The binder covered a largely helical, arginine-rich surface of a ProQ/FINO family protein from Halorhodospira, where basic side chains lay among exposed aromatic ones. All structures and outcomes described here came from computer prediction, and none was measured.

Target sequence: MTSNKQIRREQQREQIKAARQWLAERFPAVFDEGGIPLAIGAHQQAHDAAAADPEAPPHWAIQTAFRRWVNHPRYWEGLAAKRTRRNLDGSEAGEVTDEQAKRAVKQLKEHRRQQAAKRKQQGGQQQSSEKTHQATEKVGRTGRPVLTLKGKRRQRRQGDGTQ

Starting minibinder, 90 residues: SNLVDRYMERIKRGVENHPIAYPDGAYSAEFIIDEAMEYLERFEKELDKAKSEKEYDKIVKDIREDFEDYYEEIMTGAGAADDDDDDDDD

Computed backbone of the complex, before any changes:
Amino acid sequence: MTSNKQIRREQQREQIKAARQWLAERFPAVFDEGGIPLAIGAHQQAHDAAAADPEAPPHWAIQTAFRRWVNHPRYWEGLAAKRTRRNLDGSEAGEVTDEQAKRAVKQLKEHRRQQAAKRKQQGGQQQSSEKTHQATEKVGRTGRPVLTLKGKRRQRRQGDGTQ
Amino acid sequence: SNLVDRYMERIKRGVENHPIAYPDGAYSAEFIIDEAMEYLERFEKELDKAKSEKEYDKIVKDIREDFEDYYEEIMTGAGAADDDDDDDDD
């Protein structure tokens, strides 16, 4: 049985997806290819265009799609590479600073860690080093810490995040 | 409503007190606040549809759950990639 929360989230996802498509259709110079850093203030450029377009998606959906676009590993790769920033019309709009590129590298590393953890939780084969966990992740007998148990703990190593 | 006002205040304080986890200057704290205003206006519209206290309380409960997910997404950046990115990454 689908909850009201699930219905609302599904409707929001559909509106955000439509807004992402609108951005790509309206500004293909920068939204067709990923990894192009955007101008400072590009967010306002999108809203200015939406204000002139009666078919534009809701303002909130455009903002969310834009935020998620710039908060995405493909975009961070463009920042890390220090590609030239562009206005939404494709014209050049300045440079990515060294500090911004370094933050993008940090975000890419964090994202990769999260994706590896997600694959492991879903049962994928992302163990790059066999039994790197053989000292830290054990079945059944820890406890000790694990002490365990009751704890706090723990887990598990403890305590792991299986489904 | 008092709920929406409290949520807006939480967002404003969060923006003041937490580094925004965006490495890029193209999306600023001002745009986060503007987005949040529209997001919360949608809650106001949902609350206005309630025709009884029971409906109102149910909508408030749903809104509370949605707001906590939204707040974490905009304040940290990391949670959004897990929950919502399945629909548009590829």

The binder's second and third helices faced the target, along with the loop preceding the second helix and an acidic tail. Mutations always refer to the binder, and each candidate was built on and compared with the working design, the best up to that point.

## Candidate 1

E73M with D86H was predicted to be severely damaging. Glu73, in the binder's third helix, had formed salt bridges with target Arg67 and Arg68, which methionine cannot make, while Asp86 had no stable partner. The lost charge was a plausible cause, but no reliable binding mode emerged to inspect.

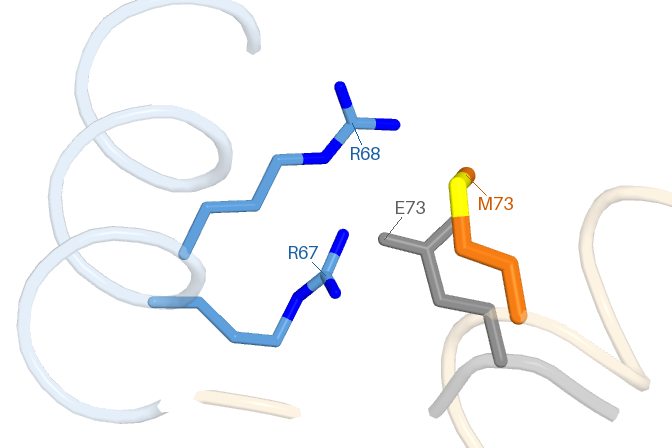
E73M overlaid on the earlier pose near Arg67 and Arg68, with the old side chain gray, the new one orange and target residues blue. Throughout, dashed lines are the polar contacts of just the one model drawn; the text counts only contacts that most of the models share.

## Candidate 2

With Y27F, G79I and D90Q, computed binding went up. Without its hydroxyl, loop residue 27 stayed against target His43 and Phe66 and exchanged Arg67 for Val70, a nonpolar neighbor suited to phenylalanine. In the tail, Ile79 reached target Pro73, Trp76 and His111, while Gln90 found no lasting partner. The binder also shifted, and no single mutation could be credited. This became the working design.

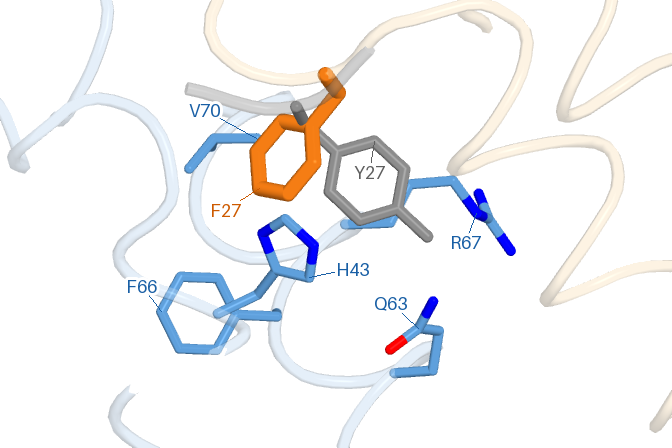
Y27F with target His43, Gln63, Phe66, Arg67 and Val70.

## Candidate 3

G77Q and I79N were expected to reduce affinity sharply, and the binder could not be placed with certainty. The backbone of Gly77 had hydrogen-bonded to target Asn71, perhaps in a conformation easiest for glycine. Asparagine at 79 also put a polar group where isoleucine had met target Pro73 and Trp76.

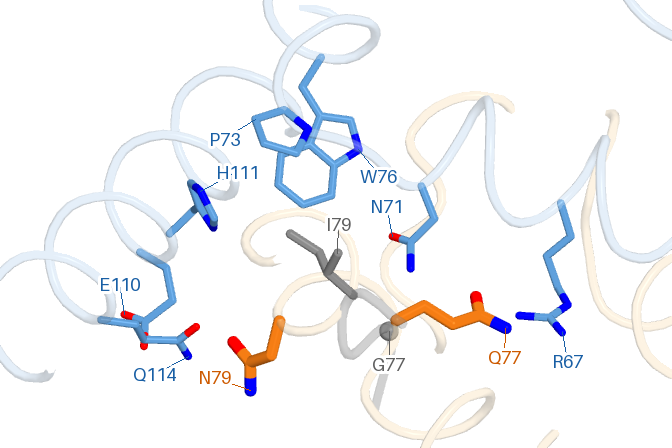
I79N and G77Q overlaid on the earlier pose near target Asn71, Pro73, Trp76 and His111.

## Candidate 4

P23L and E38S were predicted to improve binding greatly. Loop residue 23 left target Trp76, Leu79, Arg103 and Ala104 to lie against Arg67. In the second helix, Ser38 lost glutamate's hydrogen bond to target His59 but kept the one to the Trp60 backbone. The smaller side chain may have let the helix settle differently, since binder Tyr39 now engaged target Gln12 and Trp60. Both mutations were carried forward, their separate contributions unknown.

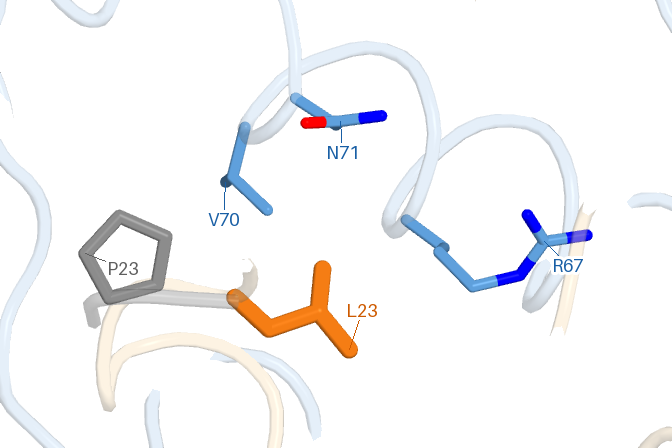
P23L near target Arg67, Val70 and Asn71, with the old binder overlaid on the new pose.

## Candidate 5

Computed binding went down with Y22Q and E73D. Glutamine gave up the loop tyrosine's contact with target Asn71. Asp73 retained the salt bridges to target Arg67 and Arg68 but no longer lay against Arg67, suggesting that side-chain bulk mattered at one or both positions.

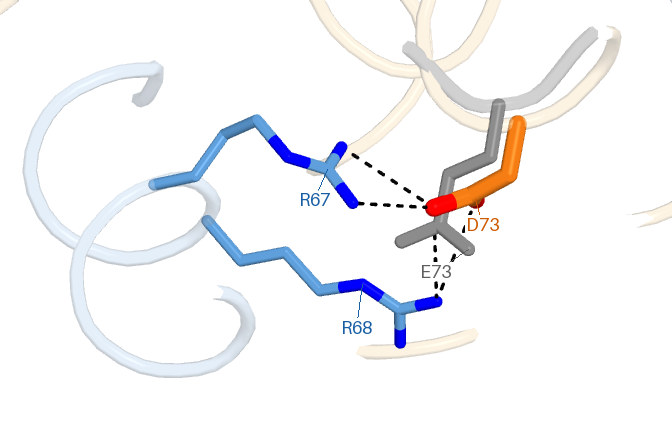
E73D with target Arg67 and Arg68, the old binder overlaid on the new pose.

## Candidate 6

E35H, G77Q and D84L together were predicted to be strongly deleterious, leaving no dependable model of the complex. Glu35, in the second helix, had hydrogen-bonded to target Thr64 and paired with Arg67, a charge pairing histidine cannot supply. Asp84 had no persistent contact, but the recurring G77Q was another suspect.

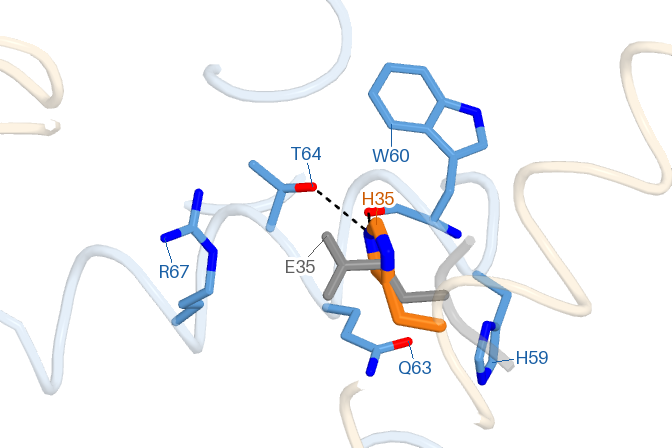
E35H near target His59, Trp60, Gln63, Thr64 and Arg67.

## Candidate 7

S28T, F31N and I79P were predicted to impair binding. Phe31, in the second helix, had spread across target His43, Gln44 and His47, whereas asparagine reached only His43, probably a poor trade despite a new hydrogen bond. Thr28 lost serine's backbone hydrogen bond to His43. Ile79 had by then come free of the target, and its replacement touched Arg68.

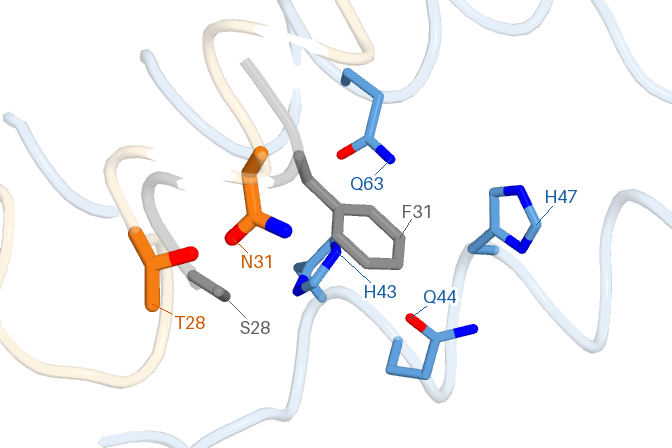
F31N and S28T with target His43, Gln44, His47 and Gln63.

## Candidate 8

Expected affinity fell steeply with R42E and E46N. These second-helix positions had rested against target Trp60 and Arg8, respectively, and neither replacement held a contact. Arginine can lay its flat, charged end over a tryptophan ring, an interaction glutamate is poorly suited to replace.

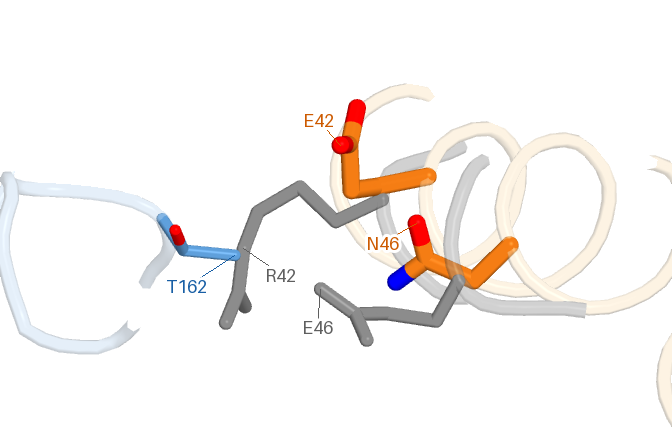
R42E and E46N with target Thr162, the old binder overlaid on the new pose.

## Candidate 9

L23A with A26I was predicted to be deleterious. Ala23 moved from target Arg67 to Gln107. Ile26 gained nonpolar contacts with target Ile40 and Phe66 but lost alanine's backbone hydrogen bonds to Ala42 and His43, so the branched side chain may have displaced the loop.

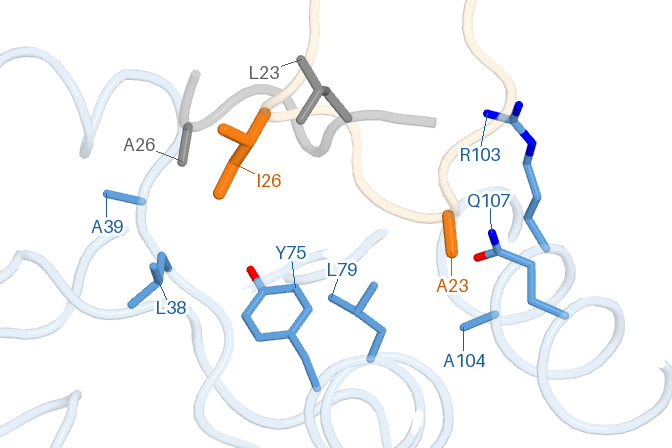
A26I and L23A with target Leu38, Ala39, Arg103 and Gln107.

## Candidate 10

D24E and E35K sent computed binding far down, with no credible placement of the binder. Loop residue Asp24 had hydrogen-bonded to target Tyr75 and paired with Arg85 and Arg103, an arrangement a longer acid might not fit. Lysine at 35 presumably faced repulsion from target Arg67, its predecessor's partner.

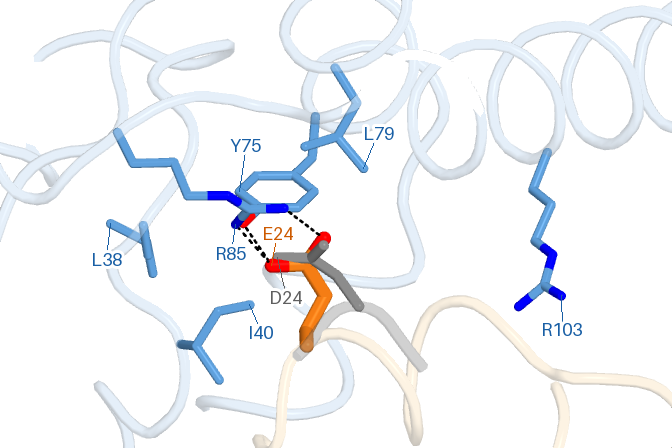
D24E near target Tyr75, Leu79, Arg85 and Arg103.

## Candidate 11

A26Y and D66Y were predicted to impair binding severely. Tyr26 touched target His43 but, like isoleucine, lost the backbone pairing. In the third helix, Tyr66 merely grazed target Gln12, where aspartate had formed salt bridges with Arg8 and Arg9. The added rings apparently did not compensate for these polar interactions.

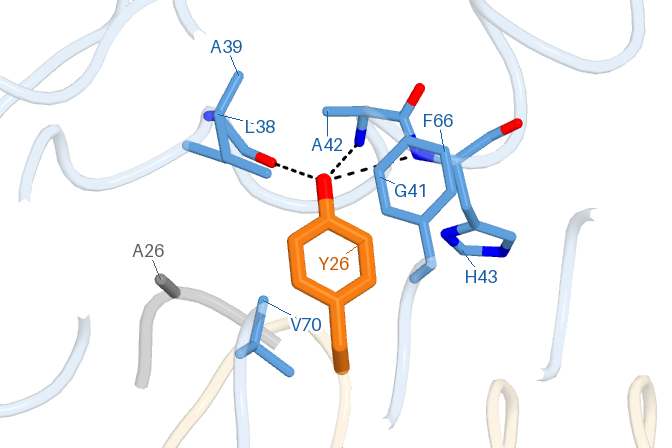
A26Y near target Leu38, Ala42, His43 and Phe66, with the old binder overlaid on the new pose.

## Candidate 12

A large drop in affinity was expected from S28Q, F31I and D89E. Gln28 moved from target His43 to Val70, Ile31 met His43, Phe66 and Arg67, and tail residue 89 remained free. These contacts did not explain the drop, although the shifted binder also lost its Asp24 packing against target Tyr75 and its Tyr39 hydrogen bond to Gln12.

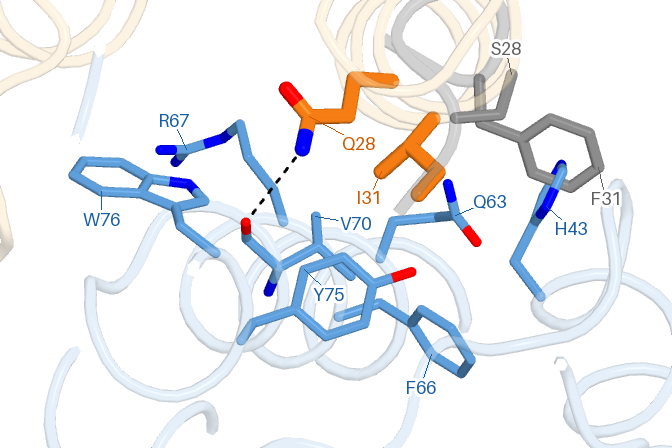
F31I and S28Q near target His43, Phe66, Arg67 and Val70, with the old binder overlaid on the new pose.

## Candidate 13

The pair D24S and R42S was predicted to be damaging. Ser24 hydrogen-bonded to target Gln107 but abandoned Tyr75, Leu79 and the salt bridges to Arg85 and Arg103. Ser42 lost target Trp60, probably for lack of reach.

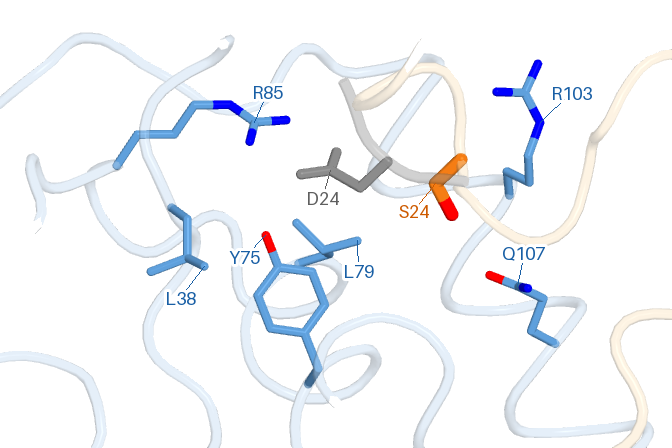
D24S with target Tyr75, Leu79, Arg85, Arg103 and Gln107.

## Candidate 14

Computed binding dropped heavily with R42K and Q90A. Lysine kept the charge yet lost target Trp60, hinting that arginine's shape mattered. Gln90, at the tail's tip, had by this stage settled against target Trp69, His72 and Arg74, and alanine held none of them.

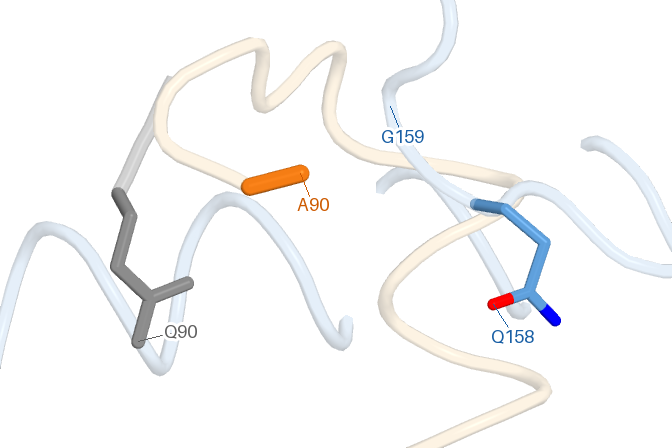
Q90A with target Gln158 and Gly159, the old binder overlaid on the new pose.

## Candidate 15

G25P and A80L were expected to enhance affinity. Proline, lacking an amide hydrogen, gave up glycine's backbone bond to target Gly41, but it lay against Gln100 and Arg103 and may have stiffened the loop. In the tail, Leu80 reached target Arg9, where alanine had been idle. Binder Ile20 also gained a backbone hydrogen bond to target Arg103. The pair entered the working design together.

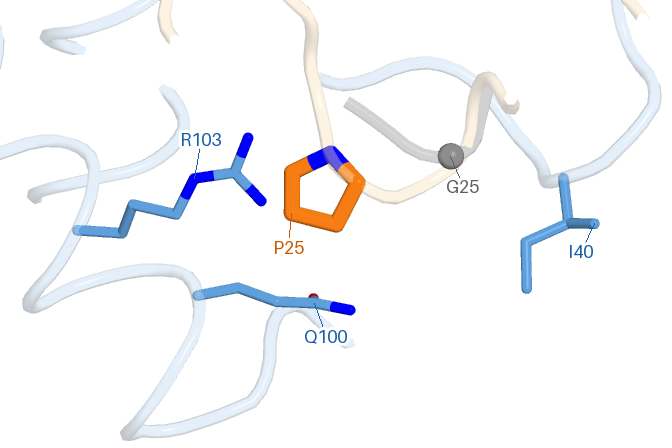
G25P with target Ile40, Gln100 and Arg103.

## Candidate 16

F31D, D34S and D82H were predicted to be highly deleterious. Phe31 now covered target His43, Gln63, Phe66 and Arg67, of which aspartate kept only His43. One helical turn along, Ser34 retained a hydrogen bond to target Gln63 but lost His59. In the tail, His82 gave up aspartate's salt bridge to target Arg9.

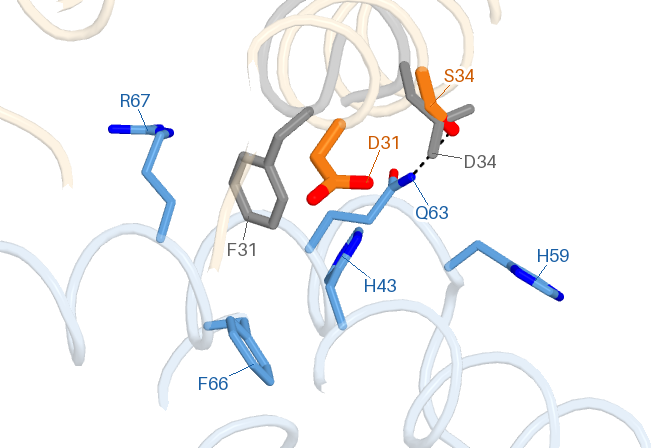
F31D and D34S with target His43, His59, Gln63, Phe66 and Arg67.

## Candidate 17

D34S with K49A was predicted to impair binding greatly. This time Ser34 kept target His59 and lost Gln63, suggesting that serine could not span them as aspartate did. Position 49 had no stable target contact either way, making D34S the likelier cause, though an effect of K49A on the second helix remained possible.

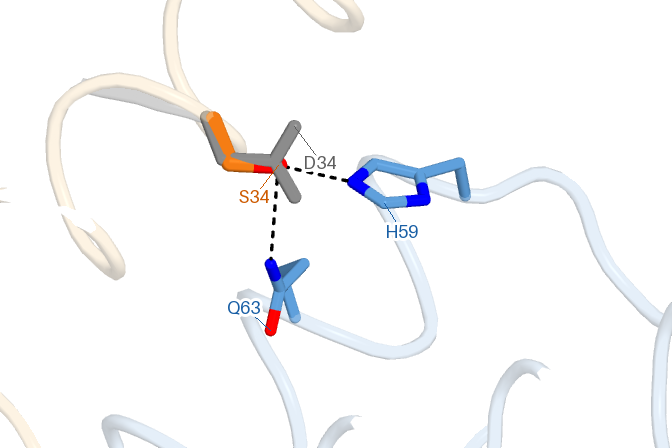
D34S with target His59 and Gln63.

## Candidate 18

With D82H and D83A, computed binding declined. The tail aspartates had paired with target Arg9 and Arg68, respectively, and neither replacement stayed in contact. Their charge had probably helped tether the tail.

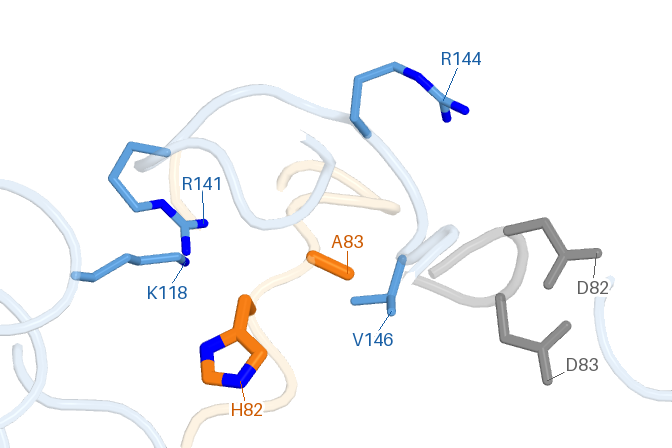
D82H and D83A with target Lys118, Arg141, Arg144 and Val146, the old binder overlaid on the new pose.

## The final design

Candidate 15 was the best overall, carrying P23L, G25P, Y27F, E38S, G79I, A80L and D90Q. Its interface was modelled with confidence, and its predicted binding was far better than that of the starting design.

Final sequence: SNLVDRYMERIKRGVENHPIAYLDPAFSAEFIIDEAMSYLERFEKELDKAKSEKEYDKIVKDIREDFEDYYEEIMTGAILADDDDDDDDQ

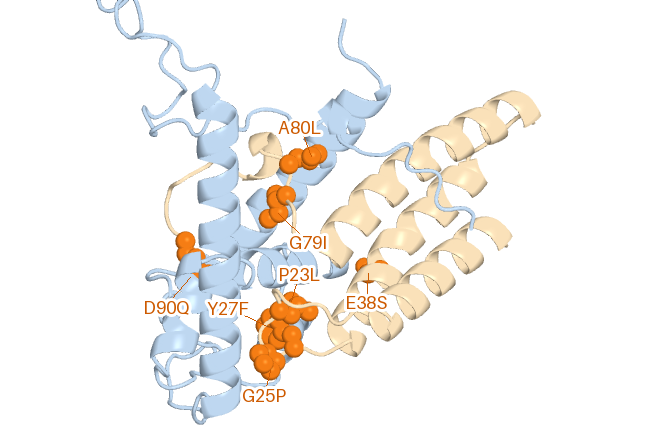
The whole final complex, with the target pale blue, the binder pale orange and side chains that differ from the start as orange spheres.

Since mutations always came in groups, the preferences at individual positions remained inferences. The predictions favored acidic binder residues facing the target's arginines: Asp24 at Arg85, Glu35 and Glu73 at Arg67, Asp62 and Asp66 at Arg8, and Asp82 and Asp83 at Arg9 and Arg68. They also favored Asp34 spanning target His59 and Gln63.

Between these charges, the preferred designs placed Phe27 and Phe31 around target Phe66, and a small Ser38 with Tyr39 and Arg42 against target Trp60. The binder's loop had Tyr22, Leu23, Pro25 and a small residue at 26, while its tail kept Gly77, nonpolar side chains at 79 and 80, and Gln90 beside target Trp69.

The changes to avoid, by these predictions, were removing or reversing the engaged negative charges, enlarging position 26 or 77, and replacing Phe31 or Arg42. Even the charge-preserving D24E, E73D and R42K appeared only in candidates with weaker computed binding, suggesting that this surface asked for the right reach and shape as well as the right charge.